The target is HapK, a REDY-like protein from Pseudomonadota. Its sequence, which may cover only one domain, is: MTTVIVLFNLKPGVSVADYERFARETDLPIVNKLPSVNHFEVLRSTGLLGGGNAPFQYIEILRLKSLEALGNDVSSDTMKRVAAEFRKLADNPQFILTESVGAQQ

The site lies where helices meet a sheet, forming a largely hydrophobic hollow with several charged groups in and around it. The starting binder is a nanobody: EVQLVESGGGLVQPGGSLRLSCTASGMISNINRMGWYRQAPGNQRELAATIGRYGPPKYADSVKGRFTISRDKNTVYLQMNSLKPEDTAVYYCHLKNRGLYMPPEDYWGQGTQVTVSS

The predicted pose of the binder on its target:
């Protein structure tokens, strides 16, 4: 099972309120309904545990059935529109592919 | 920028075989699709074969059973067997870059000539 971690800050001039409205009303509902997606959540950073600012404002966790299934889902017109809106809000997001280090993979 | 480097074209007799290869480099997603399109003189460019990183390949009806597409990471191969004069065309490597939150992107190679004649 593949988990994609997305790390980003908002573009200059983008308000937290506008981004989080998009996340709550568009990104989360649509992406969580994709056939390839087992779980999708968006996290806002509140700082480092030891104090100080986190390196990224937002972290997304996307747990997938498979990368190929995601590829099919992102080709839809609906996901193209979601992607276009996300790109207006997020500054140079980074996408990290991960696998569980746990014993039961 | 994604770049595609093709090789393997040439002249072959009917019934012969050729193997095309294409290597993609640059900012390539892990869920892209690669493949081959072909264009004969006077015709529109048409799909011959396509393959993702995972899952089964897809073929045009006109090449099923004769062509086999395969893939190793960012290099795609087209094994063309039982070639016919009708297979004469410029063959273009194609990459469709896909990803979460990515704009759709299509990349094309420069093309390689395949000629099937006596």
């Amino acid at each position: 099972m593949t988990t994609v971690i997305v790390l980003f800050n908002l573009k200059p001039g983008v308000s937290v309120a506008d981004y989080e409205r998009f996340a709550r009303e568009t990104d989360l509902p649509i992406v969580n309904k994709l056939p390839s997606v087992n779980h999708f959540e968006v996290l806002r950073s509140t700082g480092l545990l030891g104090g100080g600012n986190a390196p990224f404002q937002y972290i997304e966790i996307l747990r997938l059935k498979s990368l190929e299934a995601l590829g099919n889902d992102v080709s839809s017109d609906t996901m193209k529109r979601v992607a276009a809106e996300f790109r207006k809000l997020a500054d140079n997001p980074q996408f990290i592919l991960t696998e569980s280090v746990g014993a039961q993979q | 920028e994604v770049q595609l480097v093709e090789s393997g074209g040439g002249l072959v007799q009917p019934g012969g075989s050729l193997r095309l290869s294409c290597t993609a480099s640059g900012m390539i997603s892990n869920i892209n699709r690669m493949g081959w399109y072909r264009q004969a003189p006077g015709n529109q460019r048409e799909l011959a074969a396509t393959i993702g990183r995972y899952g089964p390949p897809k073929y045009a009806d006109s090449v099923k059973g004769r062509f086999t597409i395969s893939r190793d990471k960012n290099t795609v191969y087209l094994q063309m067997n039982s070639l016919k004069p009708e297979d004469t065309a410029v063959y273009y490597c194609h990459l469709k870059n896909r990803g979460l939150y990515m704009p759709p992107e299509d990349y094309w190679g420069q093309g390689t000539q395949v000629t099937v004649s006596s």

Numbering is sequential along each chain, not by an antibody scheme. All structures and outcomes here are computed, and none is measured. Each round applies swaps to the incumbent, the best design so far.

Round 1 pairs I31L with R98G, and the modelled interaction gets weaker. In CDR1, the binder's Ile31 rests on target Leu67, Leu70 and Gly71, while Arg98 in CDR3 lies against Gly71 and hydrogen-bonds to its backbone. Glycine has no side chain to do this, but the variant's placement is too uncertain to confirm a cause.

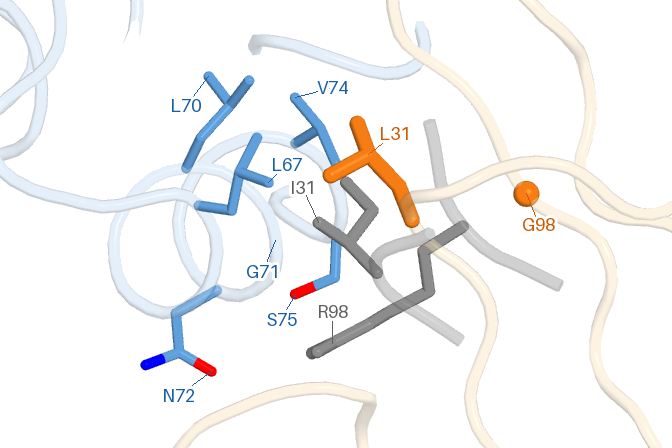
I31L and R98G near target Leu67, Leu70 and Gly71, with old side chains gray, new ones orange and target residues blue. Each close-up shows one of several predicted models, with close polar atoms joined by dashes; the text follows the consensus of the predictions, so the two can differ.

In round 2, Y54F with M102Y scores below the incumbent. The binder's Tyr54, in CDR2, leans on target Leu67 and Glu68, and its Met102 makes a backbone hydrogen bond to target Arg87. Neither contact obviously requires the original side chain, and with no reliable pose the loss remains unexplained.

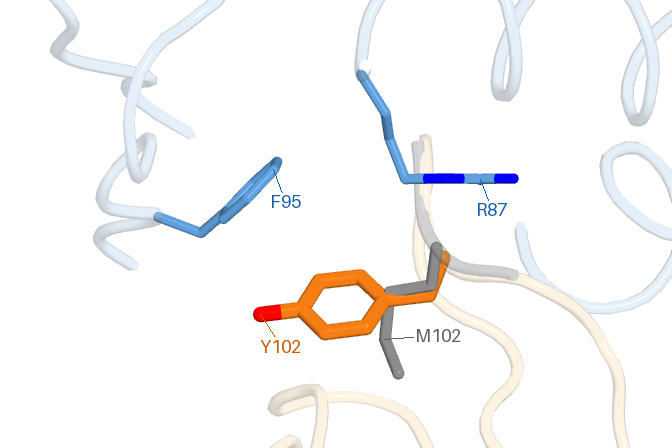
M102Y beside target Arg87 and Phe95.

Round 3, L100R with Y101R, is predicted to weaken binding greatly. The binder's Leu100 touches target Phe95. Its Tyr101 nestles among target Ala83, Phe86 and Phe95, hydrogen-bonds to Asp27 and Glu60, and makes a backbone bond to Arg87. The variant cannot be placed reliably, perhaps because arginines suit the hydrophobic walls poorly despite the nearby acids.

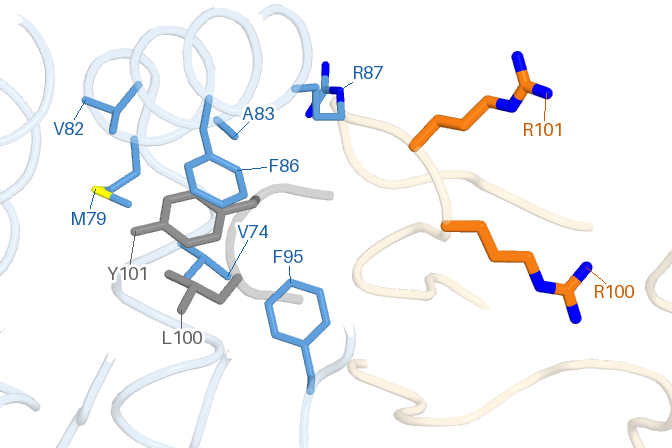
Y101R and L100R laid onto the incumbent's pose, near target Met79, Phe86 and Phe95.

For R98S and P104G in round 4, the predicted effect is negative. Serine is probably too short to reach target Gly71. The binder's Pro104 only grazes target Lys80, but glycine there could loosen CDR3. The pose is doubtful.

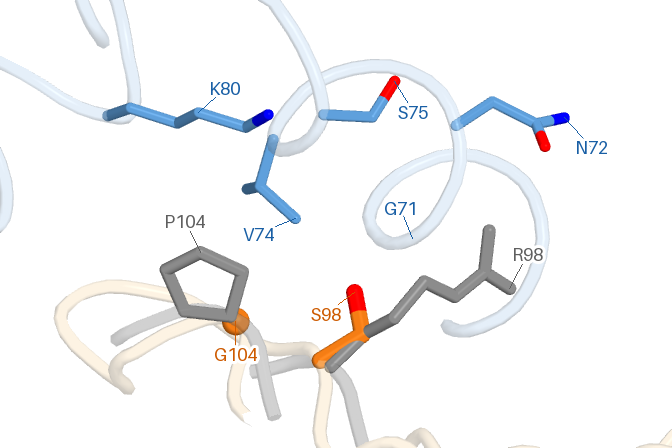
R98S and P104G near target Gly71, Ser75 and Lys80.

Round 5 combines P103T and P104F and scores far below the incumbent. The binder's Pro103 lies against target Arg87, and the new contacts are uncertain. Because proline restricts the backbone, losing both may cost the loop its shape.

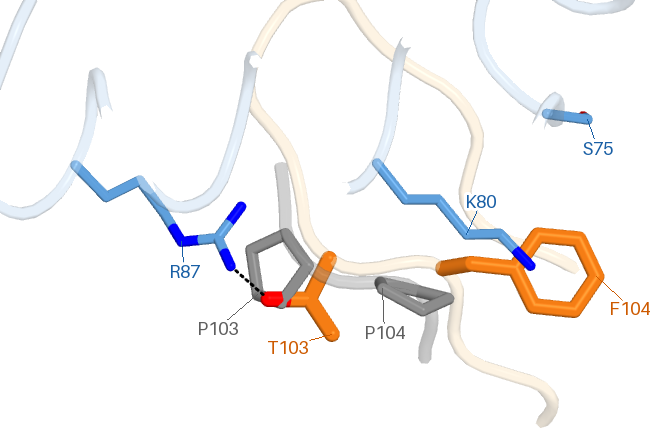
P104F and P103T near target Lys80 and Arg87.

In round 6, G55R with L100Y is computed to be highly unfavorable. The binder's Gly55 skims target Glu68, where arginine could pair with the acid but needs much more room. Tyrosine at binder position 100 brings a hydroxyl into hydrophobic surroundings near target Phe95. Without a dependable pose, either swap could be responsible.

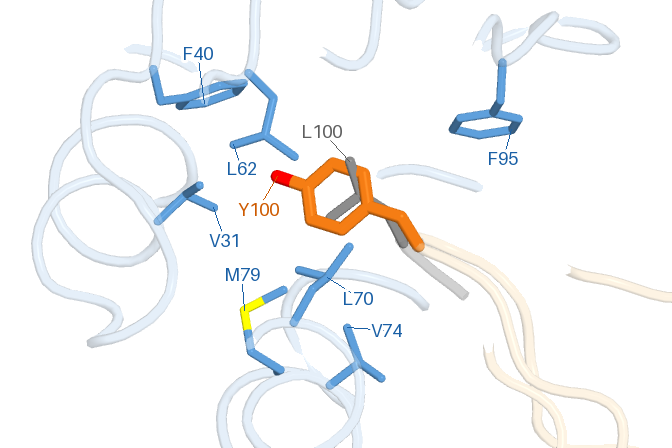
L100Y among target Val31, Leu62, Met79 and Phe95.

With G55N and R98K in round 7, the modelled interaction weakens and the pose is unresolved. Lysine keeps the charge but may not reproduce arginine's flat contact and hydrogen bond with target Gly71. Asparagine also adds bulk near target Glu68.

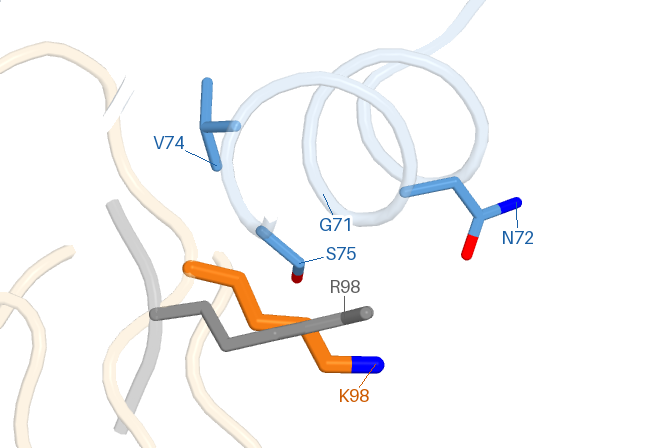
R98K beside target Gly71 and Asn72.

Round 8 tests I31K with Y101M, and the predicted effect is strongly negative. Lysine puts a charge where the binder met target Leu67 and Leu70, and methionine lacks the hydroxyl that served target Asp27 and Glu60. Both are plausible costs, though no trustworthy pose emerges.

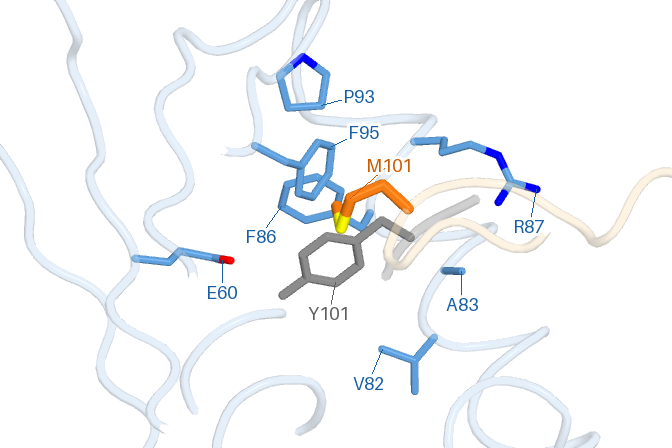
Y101M laid onto the incumbent's pose, near target Glu60, Phe86 and Phe95.

G55N and Y101A, in round 9, score far below the incumbent, again without a clear placement. Alanine would leave the space beside target Phe86 and Phe95 mostly empty. G55N also appears in the milder loss of round 7, which points toward the missing tyrosine.

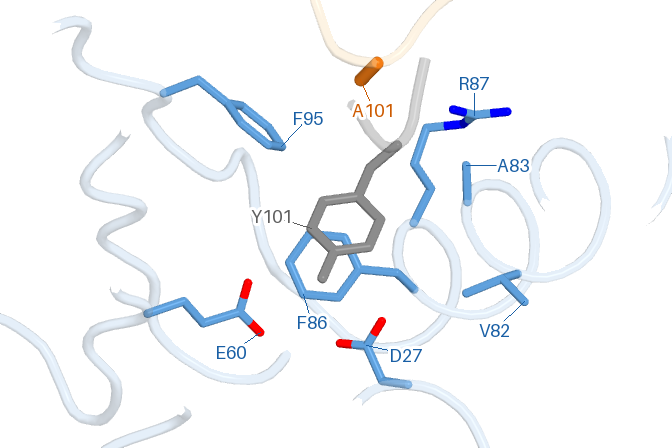
Y101A facing target Asp27, Glu60, Phe86 and Phe95.

Round 10 joins R98M to Y101G and is predicted to weaken binding sharply. The pose is uncertain, but neither new side chain can supply the former hydrogen bonds to target Gly71, Asp27 and Glu60, and glycine gives up the ring's packing too.

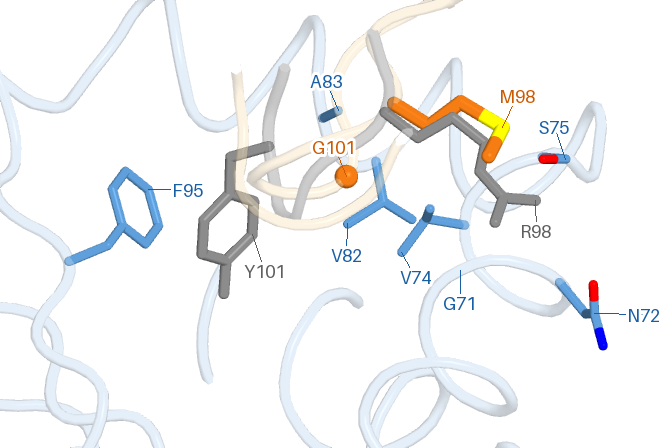
Y101G and R98M laid onto the incumbent's pose, near target Gly71, Ala83 and Phe95.

In round 11, N30Y with R98L scores about level with the incumbent and is not kept. The binder's Tyr30 retains asparagine's contact with target Leu97 and adds Leu67. Its Leu98 still covers target Gly71, without the hydrogen bond, while its Ile31 loses Gly71 and its Tyr54 loses Glu68. New packing may offset these losses, so arginine is not indispensable in every setting.

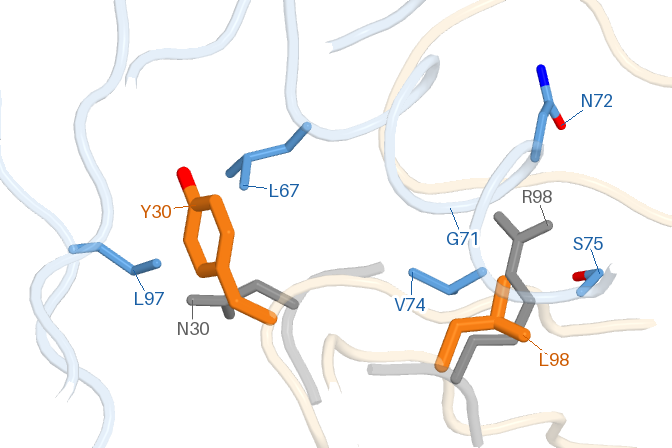
R98L and N30Y near target Leu67, Gly71 and Leu97.

Round 12, N30T with R98K, is computed to be unfavorable and yields no firm pose. Threonine alters the CDR1 contact with target Leu97. As in round 7, lysine may be a poor substitute against target Gly71, although it is never tested alone.

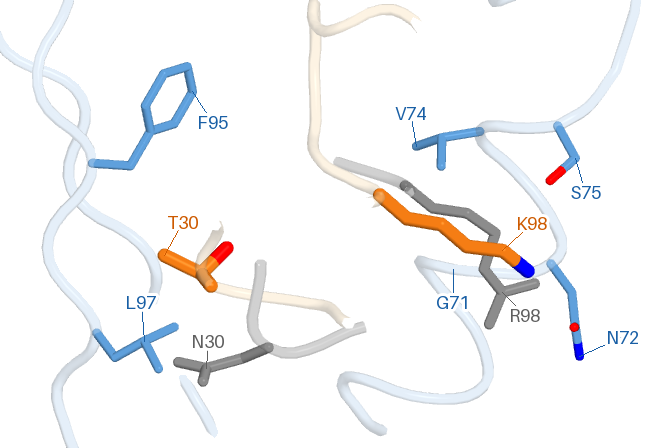
R98K and N30T near target Gly71 and Leu97.

Round 13 brings I31L together with L100F, and the modelled interaction gets stronger. The binder's Leu31 keeps isoleucine's partners. Where leucine at position 100 met only target Phe95, phenylalanine reaches target Val6, Val31, Phe40, Leu62, Leu70 and Met79. A nonpolar ring filling this pocket is the likeliest explanation, though the swaps are not separated. The binder's Arg33 and Arg98 also gain salt bridges to target Glu68, and Arg98 hydrogen-bonds to target Asn72. Both swaps pass into the new incumbent.

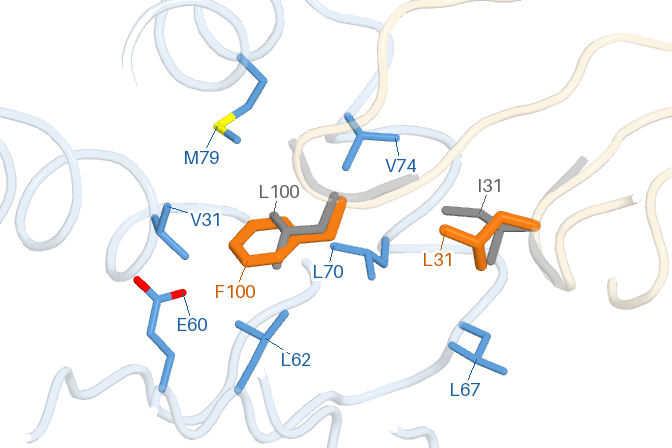
L100F and I31L among target Val31, Leu62, Leu67, Leu70 and Met79.

In round 14, G99Y with P103E is predicted to strengthen binding, and both are carried forward. The binder's Tyr99, like the glycine before it, only brushes target Val74. Its Glu103 preserves proline's contact with target Arg87 and adds a salt bridge, a plausible source of the gain. The binder's Met102 now settles against target Arg87 and Phe95, while its Phe100 draws away from Phe40 and Leu70.

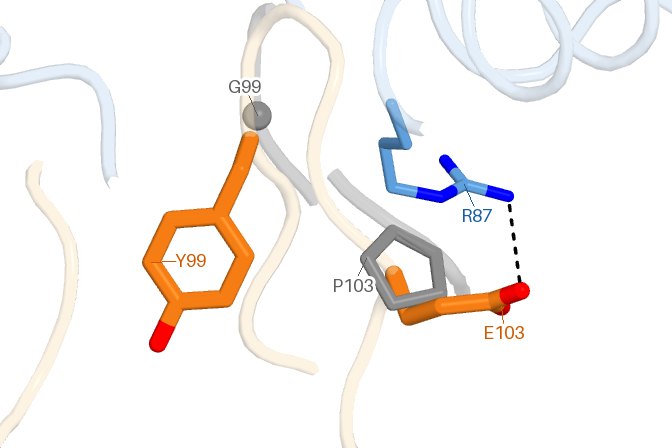
P103E and G99Y, with target Arg87.

Y54L and F100K, in round 15, score far below this incumbent and leave the pose in doubt. Leucine replaces the ring resting on target Glu68. Lysine would bury a charge among target Val6, Val31, Leu62, Met79 and Phe95, probably the greater cost.

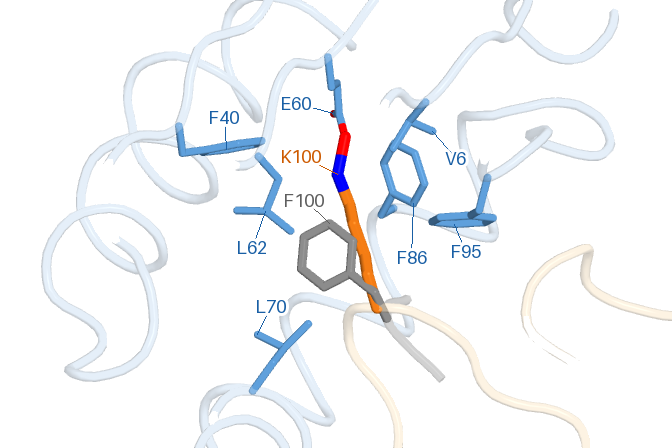
F100K among target Val6, Leu62 and Phe95.

For G52H with R98W in round 16, the predicted effect is negative. In CDR2, glycine's faint contact with target Glu68 gives way to histidine's with Gly71. Tryptophan lies on target Val74, Ser75 and Lys80, abandoning arginine's bonds to Glu68, Gly71 and Asn72. The binder's Arg33 also loses its salt bridge, and CDR1 loses target Leu97 and Gly71. Added packing, including some elsewhere on target Val74 and Met79, apparently cannot compensate.

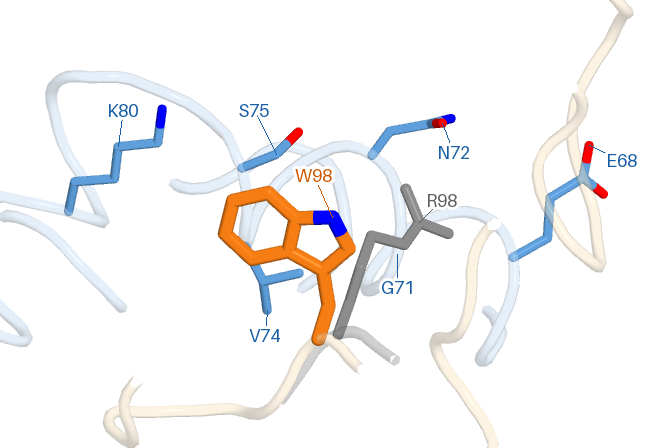
R98W near target Glu68, Val74, Ser75 and Lys80.

Round 17 pairs Y99S with Y101M, and the modelled interaction gets much weaker. Serine, like tyrosine, hardly meets target Val74. Methionine fits among target Met79, Val82, Ala83, Phe86 and Phe95, but the hydrogen bonds to Asp27, Glu60 and Arg87 disappear. The binder's Phe100 trades target Val6 for Leu70 and Val74, and its Met102 no longer packs against Arg87. Hydrophobic filling alone seems insufficient at position 101.

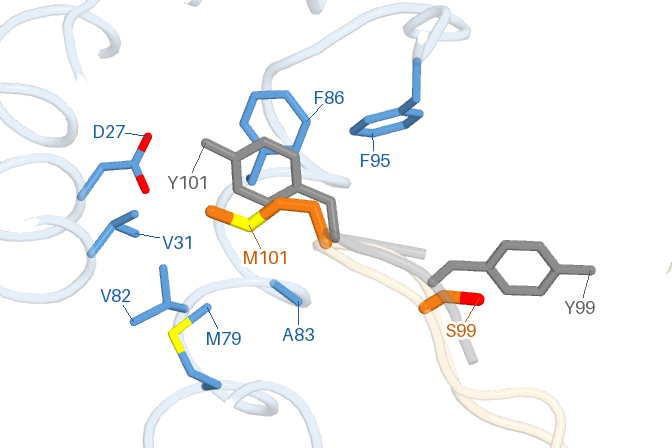
Y101M and Y99S near target Asp27, Met79, Phe86 and Phe95.

The best design is the one from round 14, carrying I31L, G99Y, L100F and P103E. It scores far above the start, with moderate confidence in its predicted interface: EVQLVESGGGLVQPGGSLRLSCTASGMISNLNRMGWYRQAPGNQRELAATIGRYGPPKYADSVKGRFTISRDKNTVYLQMNSLKPEDTAVYYCHLKNRYFYMEPEDYWGQGTQVTVSS

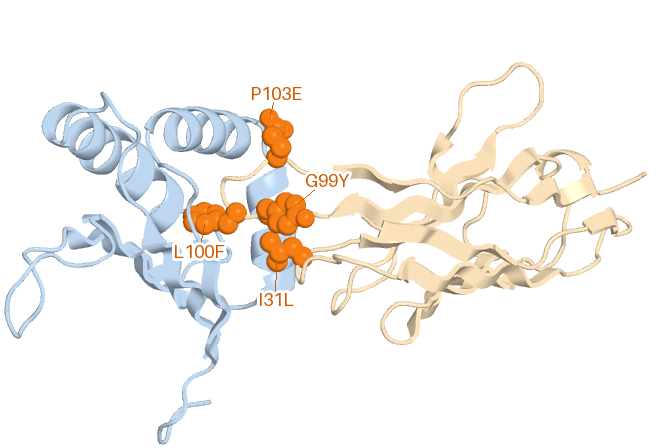
The final complex, with the target pale blue, the binder pale orange, and the side chains changed by I31L, G99Y, L100F and P103E as orange spheres.

Against HapK, the predictions favor neighboring aromatic residues in CDR3 with different jobs. Binder position 100 suits phenylalanine, which fills the pocket around target Val6, Val31, Leu62 and Met79. Position 101 suits tyrosine, whose ring packs on target Phe86 and Phe95 while its hydroxyl can serve Asp27 and Glu60. Around this core, the favored binder has an aliphatic residue at 31 against target Leu67 and Leu70, arginines at 33 and 98 facing target Glu68, and glutamate at 103 opposite target Arg87. Since every swap is tested with a partner, these assignments remain inferences. The predictions argue against a charge or hydroxyl at binder position 100, against replacing Tyr101, and against trading the polar bonds of Arg98 for bulk alone.